User: The target is a DUF6883 domain-containing protein from Cyanophyceae: MKLKEIVSDLFIDPRKLAEYALNSDNPAGSDKAIIFQRRLGFDRENYELLLAQISAKTLDAEAILGLNDKHGQRYTVDLEIVGTQGQQEIVRTGWIVEPGSNVARLVTLFVRR

The starting minibinder is: MEGLSKEEKAEIFNDIKSSLKRAWYDVKKAGTLYAEEKMEIIEEMIMININIMWELGLIGPFQ

Predicted structure:
Amino acid sequence: MKLKEIVSDLFIDPRKLAEYALNSDNPAGSDKAIIFQRRLGFDRENYELLLAQISAKTLDAEAILGLNDKHGQRYTVDLEIVGTQGQQEIVRTGWIVEPGSNVARLVTLFVRR
Amino acid sequence: MEGLSKEEKAEIFNDIKSSLKRAWYDVKKAGTLYAEEKMEIIEEMIMININIMWELGLIGPFQ
Repeated sequence: MKLKEIVSDLFIDPRKLAEYALNSDNPAGSDKAIIFQRRLGFDRENYELLLAQISAKTLDAEAILGLNDKHGQRYTVDLEIVGTQGQQEIVRTGWIVEPGSNVARLVTLFVRR
Repeated sequence: MEGLSKEEKAEIFNDIKSSLKRAWYDVKKAGTLYAEEKMEIIEEMIMININIMWELGLIGPFQ
């Protein structure tokens, strides 16, 4: 089942990329940021390149049904992402659809494999 | 894993975290591994931990 069969749109807070996933100075996400930099070359200064690929690919990708909790229904979407030097990695993206909403909100992302 | 309490999720996460720390200690003591190999193992452990936290609902909308 593709994510576009579940929601009509995505919400991606740019701070999720710049402040959490790609900020090596933030203790909460520094390990993840180091991996993004090392494997794909993304950081706070070029995060738009990652954002553009996520925005372009997610609705057409397979959605894996996740936990349903007080925040809503979770979905996992794995994306093939191209890094700044042509690297190819799978990035797992985690989404929540709040009750009654038709928009998936990006919650987390990290490099897999 | 649906229907687990927050307490049960935290217990599972702590068990996994302890197992990863033990695995990292074993990797650190392995004399036949080189720095690049150790780095790859550390990165895999980090990504596994993040994925498990996500699957258990321990990563909220603004974390």

Where do they meet?

Reply: The binder's second helix lies across nonpolar target residues, including I35 and F110, bordered by the basic R38, R39 and R92. All structures and binding effects here come from a prediction model, not from experiments.

User: What does W54V/F62D do?

Reply: Predicted affinity falls sharply. In helix 2, W54 covers target R74, G94, W95, I96, V107 and T108 and hydrogen-bonds to T76, while F62 in the tail only grazes the target. The variant cannot be placed reliably. Valine is probably too small, though this round does not separate the mutations.

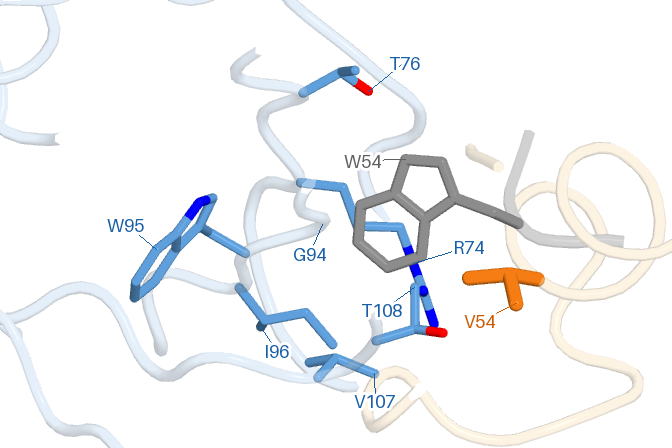
W54V overlaid on the parent's pose, with the old side chain gray, the new one orange and target residues, including T76 and W95, blue. Dashes in these pictures mark polar contacts in a single prediction; only those that persist from model to model count as bonds in the text.

User: And N51E?

Reply: Predicted affinity is essentially unchanged. This helix 2 position trades a hydrogen bond with target R92 for a salt bridge and still touches F110. The starting design remains the parent.

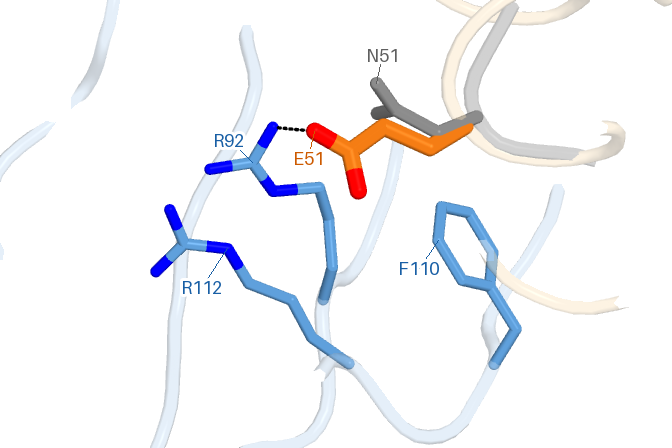
N51E beside target R92, F110 and R112.

User: What about P61S/Q63F in the tail?

Reply: It is a poorer predicted binder. P61 rests on target H71 and I96 in the parent, while Q63 brushes K16 and Y20. Losing proline's rigidity may matter, but there is no dependable pose to check.

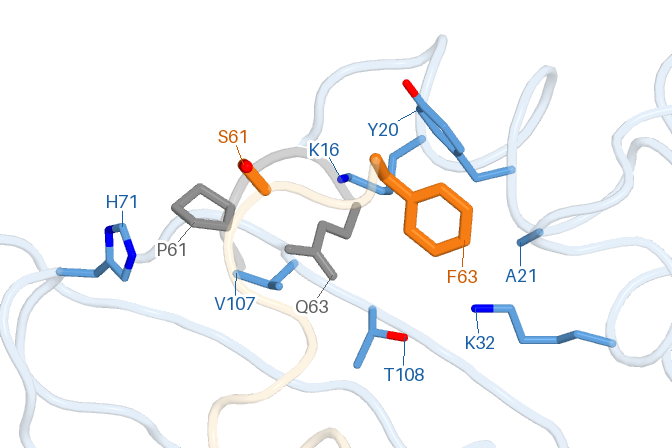
P61S/Q63F overlaid on the parent's pose near target K16, Y20 and H71.

User: How does W54Y fare?

Reply: Predicted affinity falls steeply, and the binder's placement becomes uncertain. In this parent, the smaller ring apparently cannot replace tryptophan's broad contact with the target's strands.

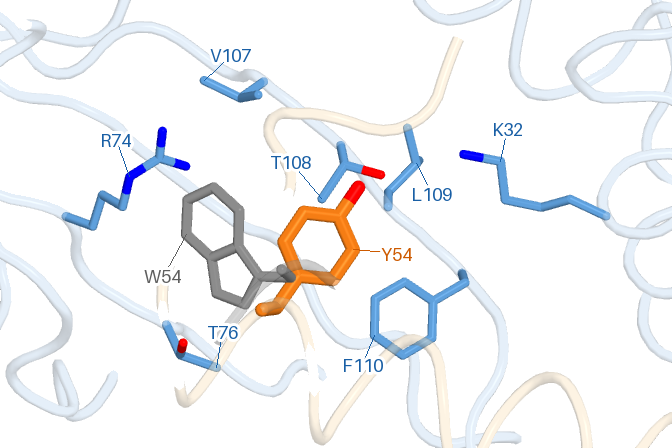
W54Y overlaid on the parent's pose near target R74, T76 and T108.

User: M39Y?

Reply: The result is a poorer predicted binder. M39 in helix 2 leans on target R38. A rigid ring may fit less easily than flexible methionine, but its contacts are unresolved.

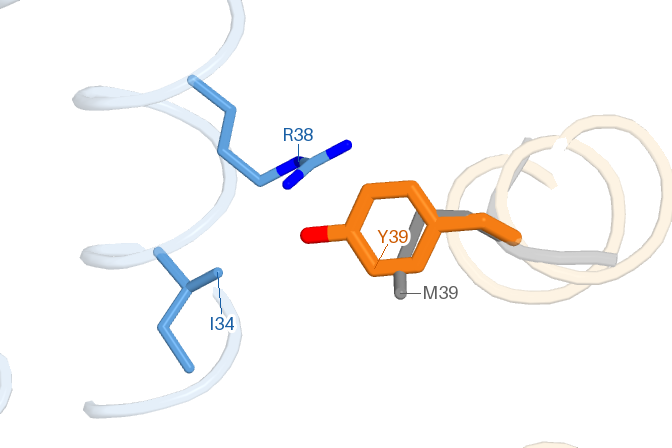
M39Y near target I34 and R38.

User: What happens with I50F/F62D?

Reply: Predicted affinity stays about level, so the parent stands. Position 50 in helix 2 keeps target F110 and exchanges K32 for T76, R92 and T108, while position 62 stays peripheral. Elsewhere one salt bridge forms and another breaks, so gains may offset losses.

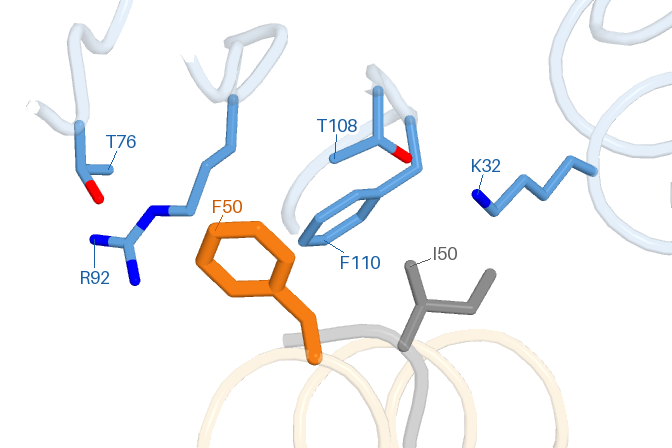
I50F among target K32, T76, R92, T108 and F110.

User: And K21V, in helix 1?

Reply: This is a far better predicted binder and becomes the parent. Lysine has no lasting contact, whereas valine sits against target D31. Binder W24 also reaches target I34, although binder I59 leaves target T108. A compact nonpolar side chain plausibly lets helix 1 settle closer.

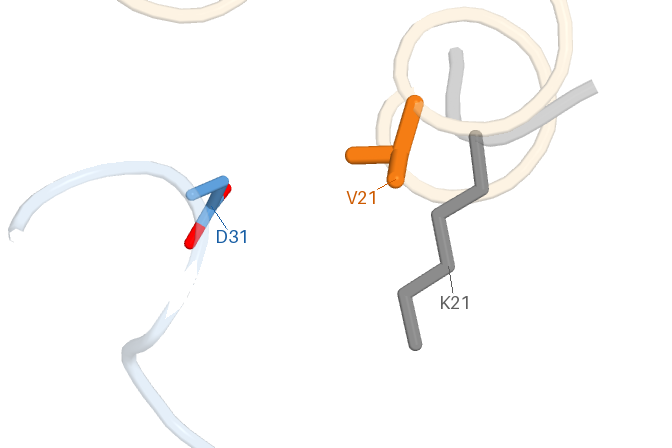
K21V by target D31, with the old binder overlaid on the new pose.

User: What does V21K/W24F do?

Reply: Predicted affinity falls. Position 21 loses target D31 and position 24 loses target I34. That fits a useful role for helix 1, without showing each mutation's share.

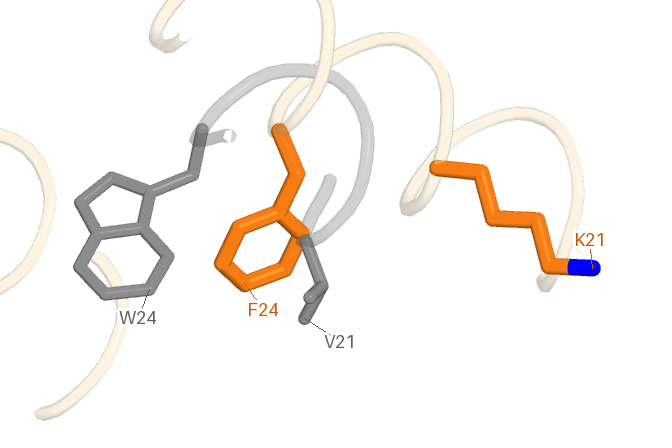
V21K/W24F, with the old binder overlaid on the new pose.

User: What about I50F alone?

Reply: Predicted affinity rises, and F50 is carried forward. The ring keeps target K32 and F110 and adds D31. Binder W24, Y25 and I59 gain target R38, I34 and T108, respectively, so the benefit may lie in how this parent seats overall.

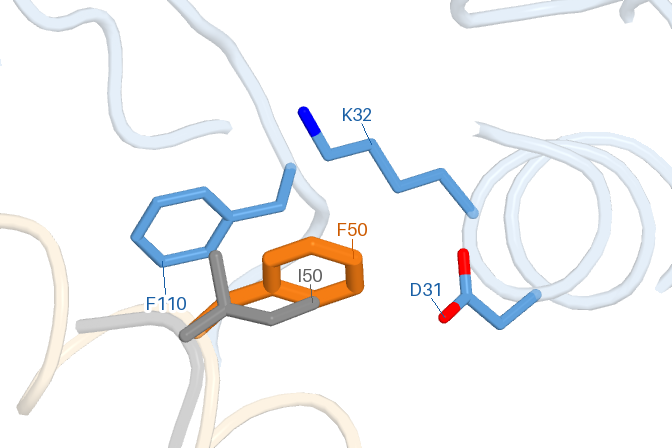
I50F against target D31, K32 and F110.

User: M39D/Q63Y?

Reply: That makes a much poorer predicted binder. Position 39 loses its faint contact with target R38, and position 63 remains marginal. Binder V21 and W24 lose target D31 and I34, and binder K6 loses its salt bridge to target D69. The local contacts do not explain why.

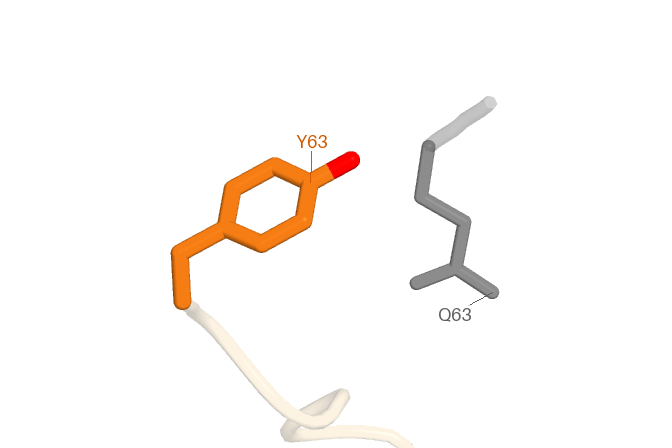
Q63Y, with the old binder overlaid on the new pose.

User: How does W54Y do in this parent?

Reply: Predicted affinity falls a long way. Tyrosine keeps the hydrogen bond to target T76 but exchanges R74, W95 and V107 for R92 and F110. The binder shifts, and its I59 loses a backbone hydrogen bond to target R74.

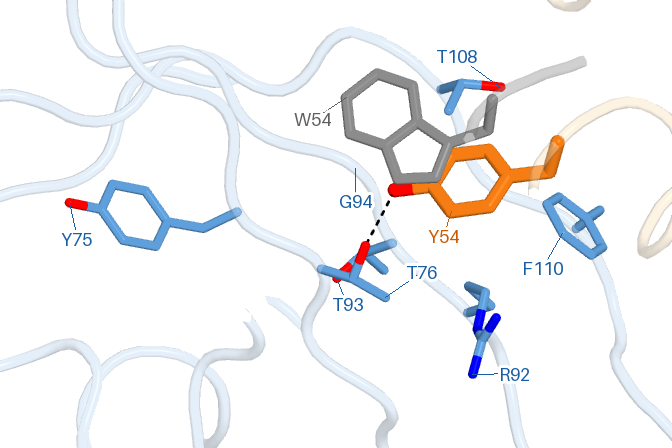
W54Y among target T76, R92, G94 and F110.

User: And N51E/W54Y together?

Reply: The pair gives a better predicted binder, the new parent. Y54 makes the same contacts as in the previous round. Position 51 gives up its hydrogen bond to target R92 and only skims R113, while binder K17 gains a hydrogen bond to the target's P27 backbone. Only N51E separates this variant from the previous one, so tyrosine's value depends on position 51. Perhaps releasing target R92 helps it accommodate the ring.

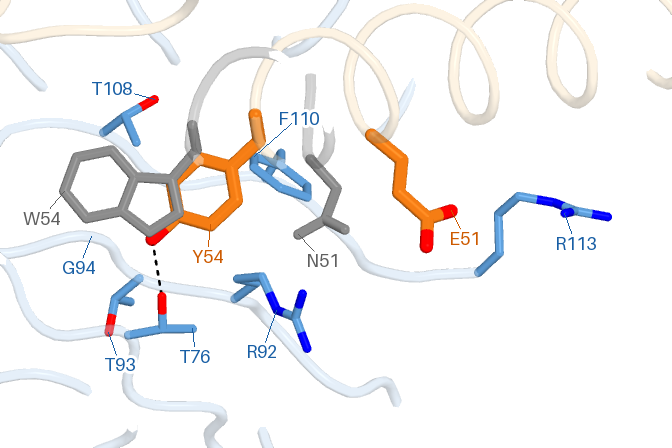
N51E/W54Y near target T76, R92, F110 and R113.

User: What about E36S/E43F?

Reply: Predicted affinity falls heavily, leaving no trustworthy pose. In the parent, both helix 2 glutamates pair with target R38, and E43 also pairs with R39. Removing acids from this basic patch is the likely cost.

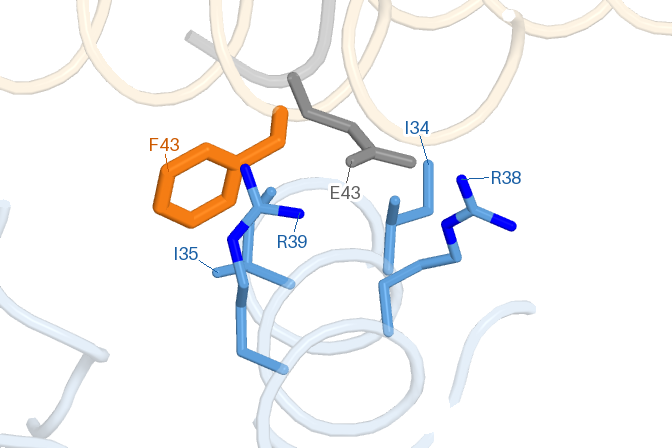
E43F overlaid on the parent's pose near target I35, R38 and R39.

User: E40R/E51N?

Reply: It is a far poorer predicted binder. Arginine replaces a loosely engaged helix 2 glutamate and brings positive charge close to target R38 and R39. N51 regains target R92, but recreates the unfavorable pairing with binder Y54. Either mutation could be responsible.

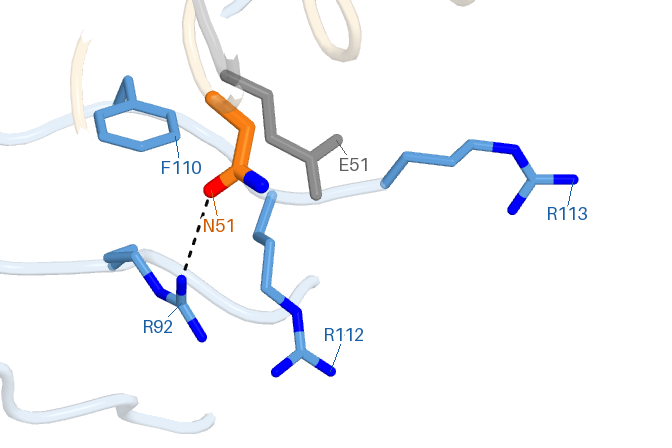
E51N beside target R92, F110 and R113.

User: What does K17E do?

Reply: Predicted affinity falls sharply, and no clear pose emerges. K17 in helix 1 donates a hydrogen bond to the target's P27 backbone and lies against D31. Glutamate cannot donate that bond and is probably repelled by the aspartate.

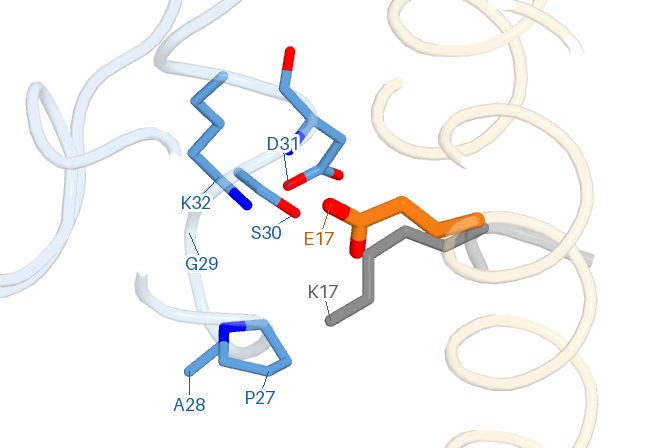
K17E overlaid on the parent's pose near target P27 and D31.

User: And Y25H/M47Q?

Reply: This is a much poorer predicted binder, with uncertain placement. Y25 in helix 1 covers target I34, and M47 in helix 2 meets target I35, V111 and R113. More polar replacements probably suit this largely greasy surface badly, though neither is tested alone.

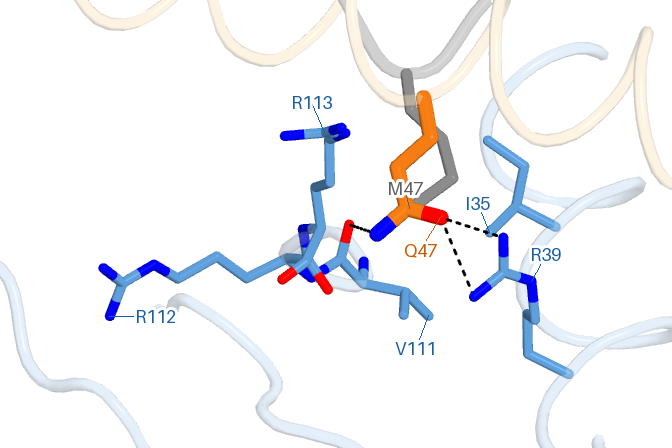
M47Q near target I35, V111 and R113.

User: What about E37K/F50I?

Reply: Predicted affinity rises, and both mutations are kept. Position 37 in helix 2 has no persistent target contact before or after. I50 retains target D31, K32 and F110 but loses I35. These contacts do not explain the gain, and neither mutation can take sole credit.

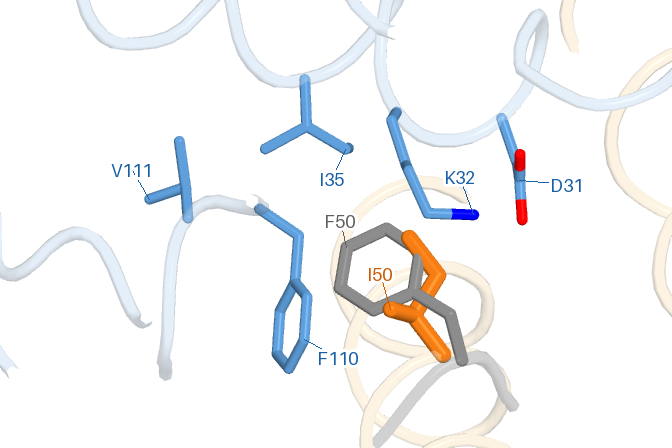
F50I among target D31, K32, I35 and F110.

User: Which design ranks highest overall?

Reply: The one carrying K21V/E37K/N51E/W54Y, a far better predicted binder than the start: MEGLSKEEKAEIFNDIKSSLVRAWYDVKKAGTLYAEKKMEIIEEMIMINIEIMYELGLIGPFQ

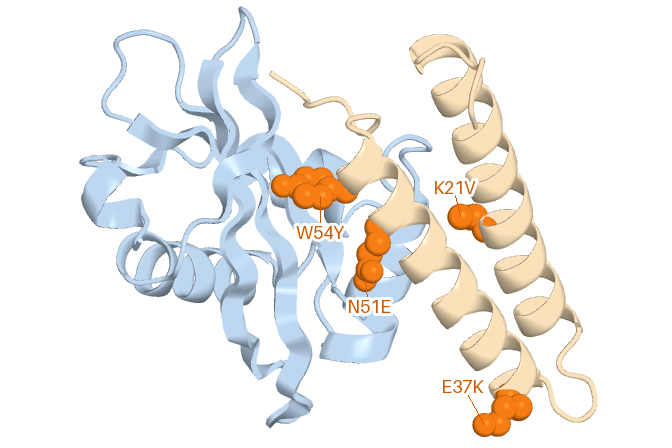
The final complex, with the target pale blue, the binder pale orange and side chains that differ from the start as orange spheres.

User: So what does this target want from a binder?

Reply: The predictions favor engaging both helices. On helix 1, that means lysine at 17 for the target's P27 backbone, compact valine at 21 against target D31, and aromatic residues at 24 and 25 over target I34.

On helix 2, they favor nonpolar side chains at 46, 47 and 50 across target I35, V111 and F110, with either isoleucine or phenylalanine workable at 50. Glutamates at 36, 43 and 44 complement target R38 and R39. Position 54 suits a large aromatic that hydrogen-bonds to target T76, but tyrosine is favored only alongside binder E51, which pairs with target R113 in the final design. In the tail, I59 and P61 add packing on target T108 and V107.

The predictions disfavor an acid at 17, tyrosine at 39, and Y54 combined with N51. Paired mutations also suggest avoiding a small residue at 54, more polar residues at 25 and 47, and removing acids or adding positive charge directly opposite target R38 and R39.